# Side-chain changes in a minibinder against a blue copper protein

The target is a blue (type 1) copper domain-containing protein from Pseudomonadota.

Target sequence: MKTFKPDPRRRLILSAGGGLLLSAIVFRRANAADEIEIAMSGTPTGSDVWFRPNGLWVKRGQAVRWVNRDVGNVHTTTAYHPDNHKPLRMPKSAHAWDSGYLLPNESFVVTFQETGVYDYFCTPHEHAGMVGRIVVGEVDAAERPYADTDAQLPAVAVAGFPDIASILKTKR

Starting 70-residue minibinder: EEEDDEDYEDFEVYQVKVNGIMPLDVQLYEDMSDEEIIEELKEIAMEAFGVEDEDDVEVEKVRLRRRKRR

Backbone model:
Amino acid sequence: MKTFKPDPRRRLILSAGGGLLLSAIVFRRANAADEIEIAMSGTPTGSDVWFRPNGLWVKRGQAVRWVNRDVGNVHTTTAYHPDNHKPLRMPKSAHAWDSGYLLPNESFVVTFQETGVYDYFCTPHEHAGMVGRIVVGEVDAAERPYADTDAQLPAVAVAGFPDIASILKTKR
Amino acid sequence: EEEDDEDYEDFEVYQVKVNGIMPLDVQLYEDMSDEEIIEELKEIAMEAFGVEDEDDVEVEKVRLRRRKRR
């Protein structure tokens, strides 16, 4: 198989932000620097794309930052919500989000206040199965808040959401 | 009524469709002509997805729009 080698002329200059560790030494309290990262990634050819981790547990009030670490593709983080022209797959009381297109090294932050299960996707790559799930707060491991089949989503996307039980095992 | 165009920016990607289903959007360095990029992406897609017929791969340069970032 011929491997695709990124052209060295195609690269993103990552600005070095030295000295970011000057935050006060604190006990385990949330602050602006206490964000959990989800990477948006892909193969150099774009033949495979994903969120990593694609399943995440967070406490209420946790900030999550999606970072596009894929030099070859644009990505979004977009909630399954009617405001995004998708079925509702998040708590009705919570606010939907849509980052819009994120170029390499760009990022987008959401702070999760409402307990529940939040399904999301990358809009250009939904048909590639690029989806994710965040469980916020205390949710029953047996919860099945959304259908296992949904004619309004590609089958590969529906299949891509991690089990809630599997996600809850990671909160330790 | 309509949003101000100055709040938006355009950018270009090459969307790769294999049998019309898997839209990938790829950015490459601008040292290559559009024709060179399209041919390179067809070859890459044929190899990566195991496609034998070039007509099953479609590559299109498209313009996307997004709200300007700060």
């Amino acid at each position: 198989m011929k491997t695709f080698k990124p052209d060295p002329r195609r690269r993103l200059i990552l600005s070095a932000g030295g000295g970011l560790l000057l935050s006060a030494i604190v006990f385990r309290r949330a602050n602006a620097a206490d964000e959990i990262e989800i990477a948006m990634s892909g193969t150099p050819t774009g033949s495979d794309v994903w969120f990593r981790p694609n399943g995440l547990w967070v406490k209420r009030g946790q900030a999550v930052r999606w970072v596009n670490r894929d030099v070859g593709n644009v990505h979004t983080t977009t909630a399954y919500h009617p405001d995004n022209h998708k079925p509702l797959r998040m708590p009705k009381s919570a606010h939907a989000w849509d980052s819009g297109y994120l170029l390499p090294n760009e990022s987008f932050v959401v702070t999760f206040q409402e307990t529940g299960v939040y399904d999301y996707f990358c809009t250009p790559h939904e048909h590639a199965g690029m989806v994710g799930r965040i469980v916020v707060g205390e949710v029953d491991a047996a919860e099945r808040p959304y259908a296992d089949t949904d004619a309004q989503l590609p089958a590969v996307a529906v299949a891509g959401f991690p089990d809630i039980a599997s996600i809850l095992k990671t909160k330790r | 009524e309509e949003e101000d165009d100055e709040d938006y920016e355009d950018f270009e990607v090459y969307q790769v469709k294999v049998n019309g289903i898997m839209p990938l959007d790829v950015q490459l360095y601008e040292d290559m002509s559009d024709e060179e990029i399209i041919e390179e992406l067809k070859e890459i897609a044929m190899e990566a997805f195991g496609v034998e017929d070039e007509d099953d791969v479609e590559v299109e340069k498209v313009r996307l729009r997004r709200r300007k970032r700060r």

Every structure and every effect on binding described here came from computation rather than experiment.

## Near the target's Gly72 loop

Asp10Glu with Gln27Asn weakened predicted binding. Binder Asp10, in strand 1, had made no steady contact, while Gln27, in strand 3, had formed a backbone hydrogen bond with target Gly72. The mutant could not be placed reliably on the target, and the pair left open which change was responsible.

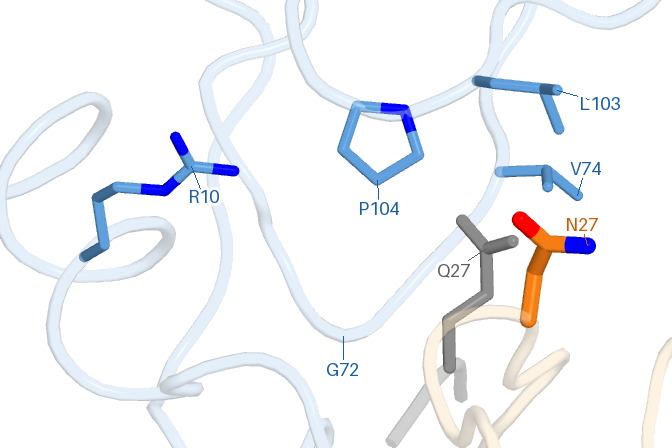
Gln27Asn near target Gly72, Val74 and Leu103, with the old side chain gray, the new one orange and target residues blue. Dashes in these pictures mark polar contacts in a single prediction; the description keeps to bonds found in a majority of the models.

With Gln27Asn alone, modelled binding dropped, and the placement was again uncertain. Asparagine keeps the amide but is a carbon shorter. Since the original bond used the backbone, the contacts did not explain the loss.

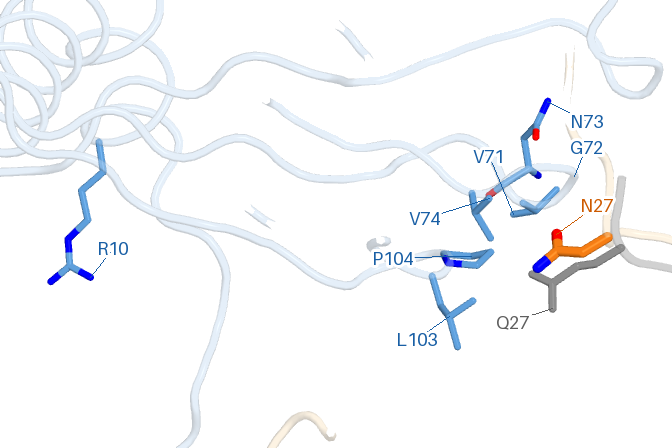
Gln27Asn beside target Gly72, Asn73 and Val74.

With Phe11Tyr and Val26Phe in place, the binder was expected to bind worse. Phe11, in strand 1, had rested against target Val74, Tyr101 and Leu103, while loop residue Val26 only grazed target Gly72 and Asn73. No dependable pose emerged, so either the added hydroxyl or the bulkier ring could have been the problem.

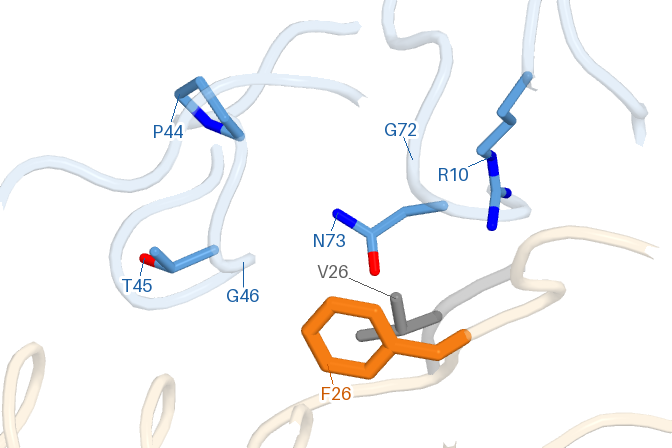
Val26Phe, overlaid on the earlier pose, near target Gly72 and Asn73.

## Strand 4 and the target's Tyr101

Met22Phe with Arg66Leu was predicted to weaken binding. Met22, in strand 2, had no steady partner. Arg66, in strand 4, had lain against target Tyr101 and Leu103, hydrogen-bonded to the Tyr101 backbone and formed a salt bridge with target Glu106. Leucine can supply neither polar interaction, a plausible reason the pose became uncertain, though neither change was tested alone.

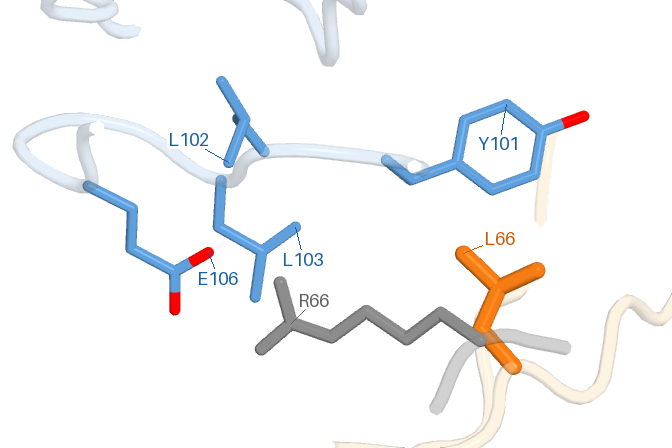
Arg66Leu, overlaid on the earlier pose, beside target Tyr101, Leu103 and Glu106.

The Asp31Glu and Leu64Trp mutant had a looser computed hold than the working design, still the starting sequence. Loop residue Asp31 had formed a salt bridge with target Arg9, and Leu64, in strand 4, had leaned on target Tyr101. Both replacements kept the general chemistry but added size, and the binder found no convincing placement.

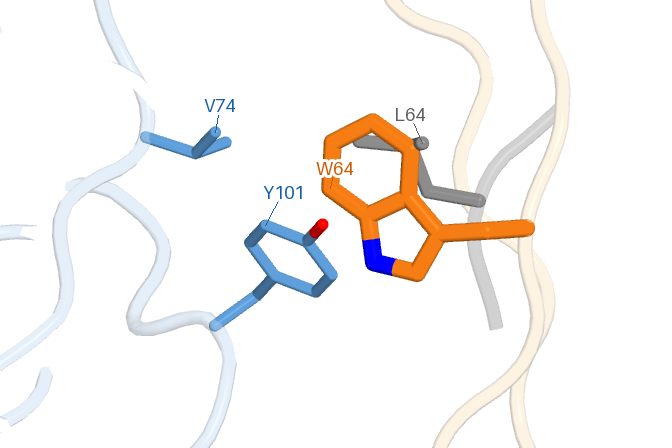
Leu64Trp, overlaid on the earlier pose, near target Val74 and Tyr101.

## Strand 2 and the loop after it

Pro23Ile with Gln27Asn ranked far above the working design in predicted binding. Pro23, in strand 2, had only brushed target His125. In a shifted pose, Ile23 packed against target Gly46, while Asn27 had no steady contact. Binder Ile21 reached target Ala128, and Met22 and Leu24 gained backbone hydrogen bonds to target His125 and Asn73, respectively, though Phe11 lost target Val74.

Proline lacks a backbone NH and fits strands poorly, so isoleucine may have let this strand settle against the target. Because Gln27Asn had hurt by itself, the gain apparently needed Ile23, alone or in partnership with Asn27. Both changes were carried forward.

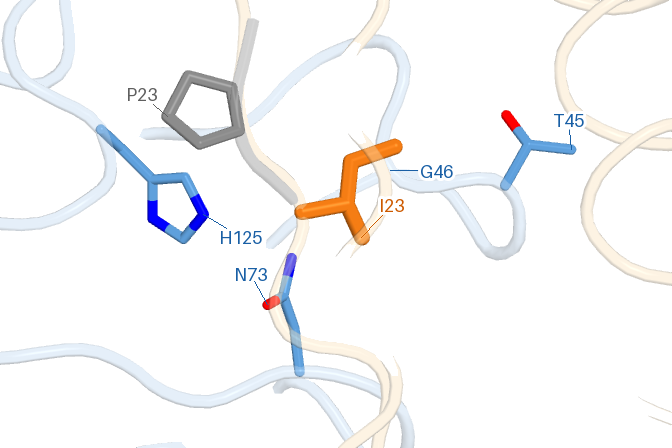
Pro23Ile near target Gly46 and His125, with the old binder overlaid on the new pose.

Val26Ala greatly weakened predicted binding. In the new pose, Val26 had nestled against target Gly72, Asn73 and Pro104 and made a backbone hydrogen bond with Gly72. Alanine merely grazed target Val74 and Leu103. Valine's compact, branched shape probably helped seat the backbone for that bond.

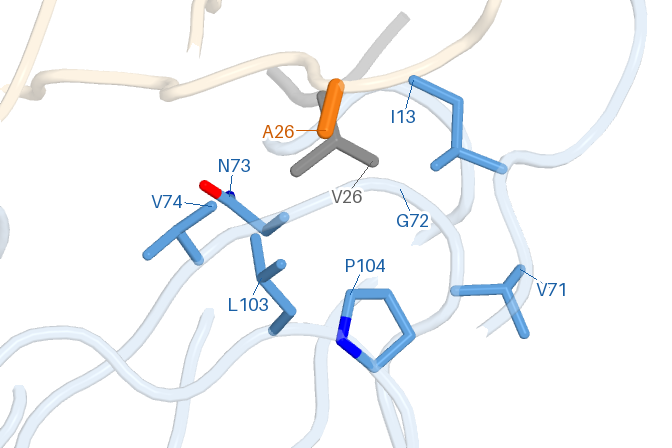
Val26Ala among target Gly72, Asn73, Val74, Leu103 and Pro104.

## Strands 1, 2 and 4 and the helix

When Phe11Tyr was tried alone, modelled binding fell sharply. Phe11 had been packed against target Tyr101 and Leu103, and the mutant had no trustworthy pose. Tyrosine differs only by a hydroxyl, which may have been costly to bury in this largely nonpolar patch.

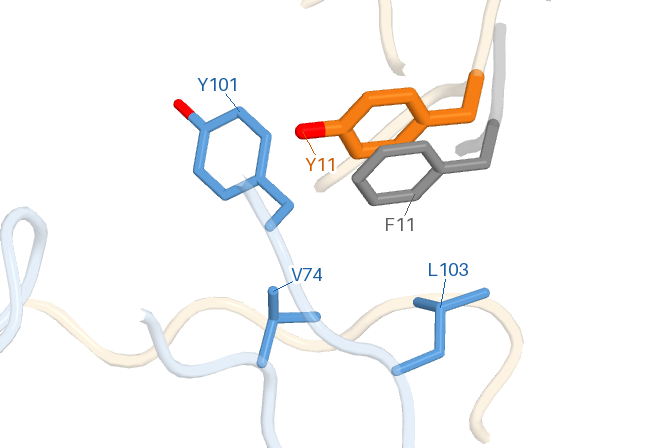
Phe11Tyr, overlaid on the earlier pose, beside target Val74, Tyr101 and Leu103.

With Leu64Phe, the binder was expected to bind much worse. Phenylalanine still touched target Tyr101, but other contacts disappeared: Val26's backbone bond with target Gly72, Asp25's salt bridge with target Arg10, and Leu28's packing against target Ile13. The larger ring may have nudged the binder out of alignment, which would also fit the earlier mutant containing Leu64Trp.

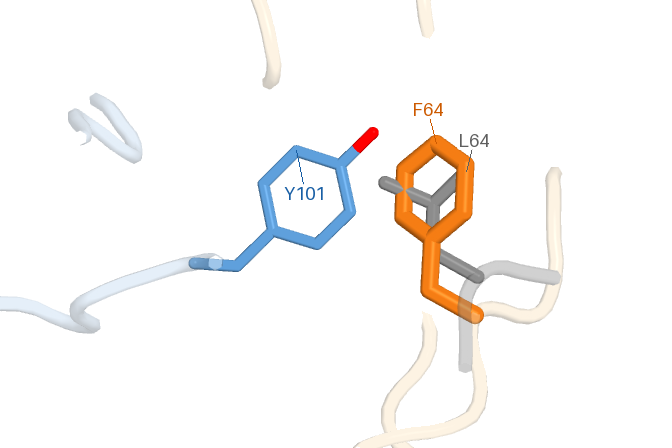
Leu64Phe next to target Tyr101.

Ile21Gly with Phe49Tyr was predicted to reduce binding. In the helix, Tyr49 kept phenylalanine's contact with target Ser47 and added a hydrogen bond to the target Gly46 backbone. In strand 2, Gly21 gave up isoleucine's contact with target Ala128. Lost packing and a floppier strand may have outweighed the new bond, but the two effects were not separated.

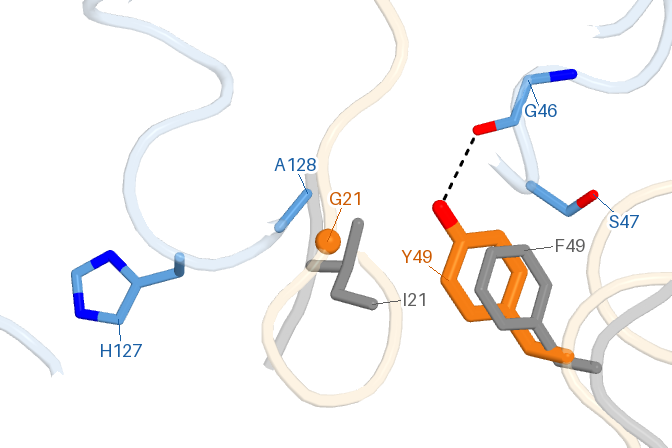
Phe49Tyr and Ile21Gly with target Gly46, Ser47, His127 and Ala128.

The Arg65Glu mutant's computed hold was far looser than the working design's. Either side chain at this strand 4 position only skimmed target Tyr101. Elsewhere, binder Glu30 and Met32 lost contact with target Arg11 and Arg9, respectively. However, Phe11 regained target Val74, and binder Glu40 no longer sat near the like-charged target Asp7. These mixed shifts did not clearly explain so large a loss.

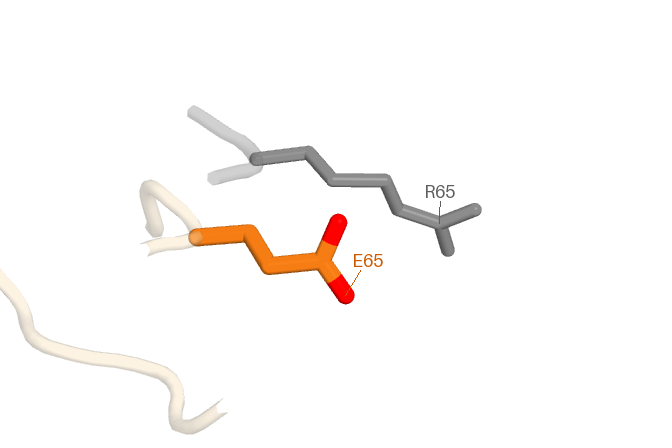
Arg65Glu, with no target residue close enough to draw.

Gln15Met placed above the working design in predicted binding. Neither residue at this strand 1 position made steady contact with the target. Binder Val26 gained packing against target Val74, while Asp25 lost its salt bridge with target Arg10. The benefit was presumably indirect, perhaps from the less polar side chain altering how the binder's own strands packed. Met15 joined the working design.

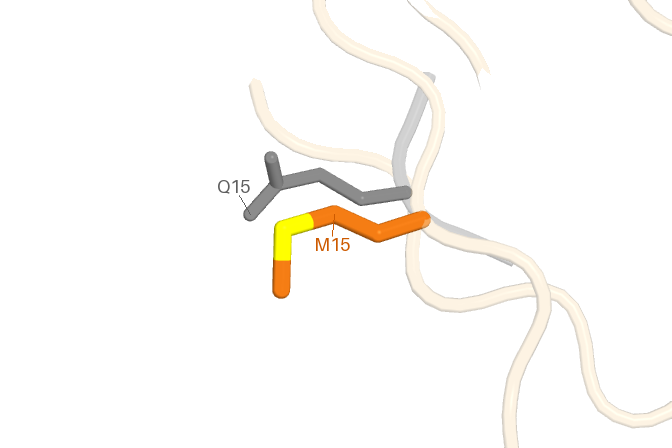
Gln15Met, with no target residue within drawing range.

## Near the target's Pro104, Tyr101 and Thr45

Met22Leu with Val26His weakened predicted binding. Leu22 preserved methionine's packing against target Pro124 and the backbone hydrogen bond to target His125. His26 touched only target Leu103, giving up valine's backbone bond with Gly72 and its packing against Gly72, Asn73, Val74 and Pro104. That made position 26 the likelier cause, with a polar ring fitting poorly where valine had sat.

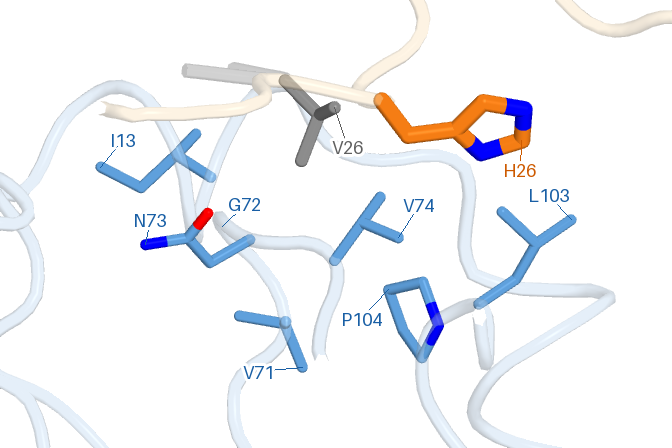
Val26His among target Gly72, Asn73, Val74, Leu103 and Pro104.

With Leu64Pro, modelled binding dropped steeply. Leucine had rested on target Tyr101, and the mutant could not be positioned with confidence. Proline probably distorted strand 4, which also carries Arg66. Taken with the aromatic replacements, this suggested a need for a medium-sized, strand-compatible side chain.

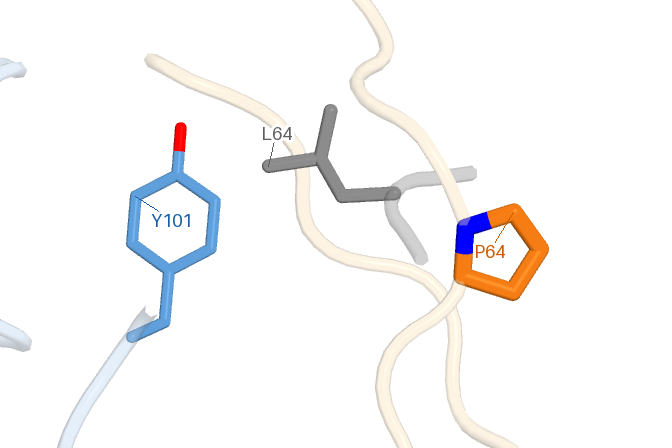
Leu64Pro next to target Tyr101.

With Asp25Leu and Ala48Leu, the binder was expected to bind far worse. Asp25, in strand 2, had only lightly touched target Gly72, while Ala48, in the helix, had sat against target Thr45. No reliable pose remained. Crowding at position 48 or the loss of a charge at position 25 could each have contributed.

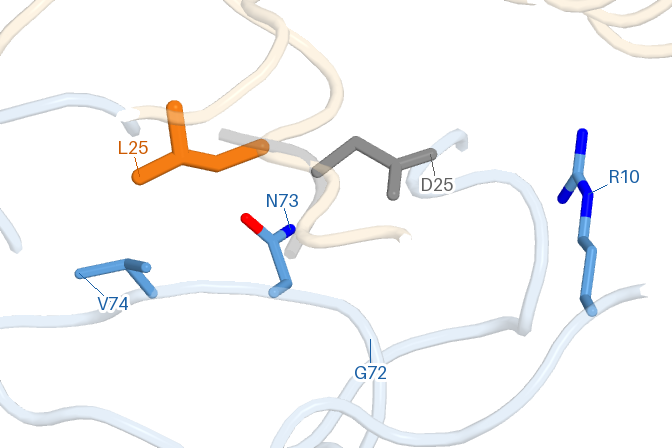
Asp25Leu, overlaid on the earlier pose, near target Arg10, Gly72 and Asn73.

Ile44Arg was predicted to weaken binding. Ile44, in the helix, had packed against target Thr45, whereas arginine found no steady partner and the pose shifted. A long, charged side chain was probably a poor substitute for that compact nonpolar contact.

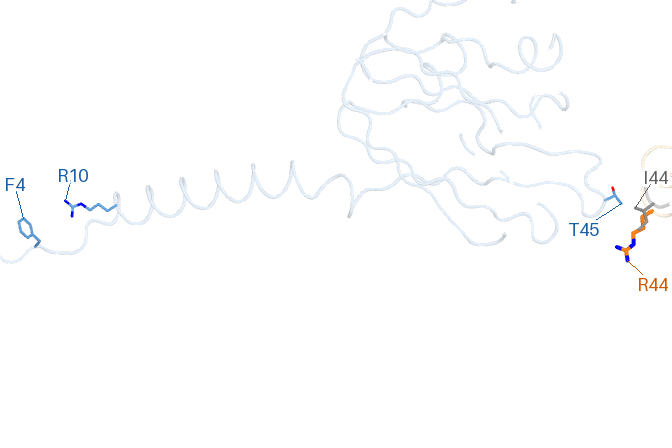
Ile44Arg near target Phe4, Arg10 and Thr45.

## The binding surface as a whole

The best design carried Gln15Met, Pro23Ile and Gln27Asn. It was predicted to bind far better than the start, with a confidently modelled interface.

Final sequence: EEEDDEDYEDFEVYMVKVNGIMILDVNLYEDMSDEEIIEELKEIAMEAFGVEDEDDVEVEKVRLRRRKRR

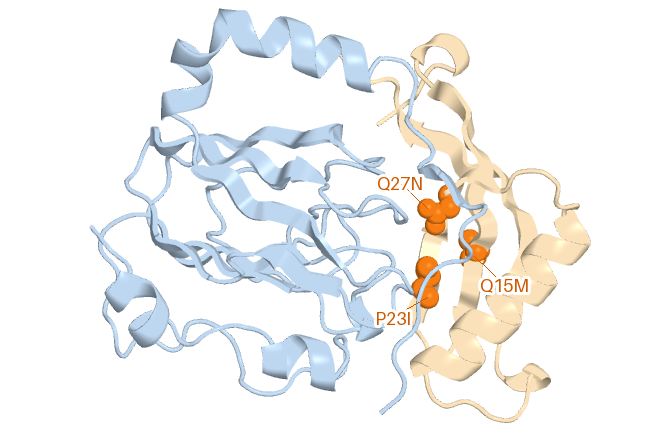
The final complex, with the target pale blue, the binder pale orange and the changed side chains as orange spheres.

The predictions favored a proline-free strand 2 with nonpolar side chains. Binder Ile21, Met22 and Ile23 met target Ala128, Pro124 and Gly46, respectively, and Leu24 lay against target Val74, Tyr101 and Pro124. Backbone hydrogen bonds linked this stretch to target Asn73, Val74 and His125. Just beyond it, Val26 bonded to target Gly72 and fared better than smaller or ring-bearing replacements.

Around target Tyr101, the models favored hydroxyl-free Phe11, aliphatic Leu64, and Arg66 reaching target Glu106, although Arg66 was only changed as part of a pair. In the helix, nonpolar Ile44 and Ala48 covered target Thr45, and Phe49 met target Ser47. Away from the main contacts, methionine was preferred to glutamine at position 15.

The changes the predictions argued most clearly against were tyrosine at 11, alanine at 26, arginine at 44, phenylalanine or proline at 64, and glutamate at 65.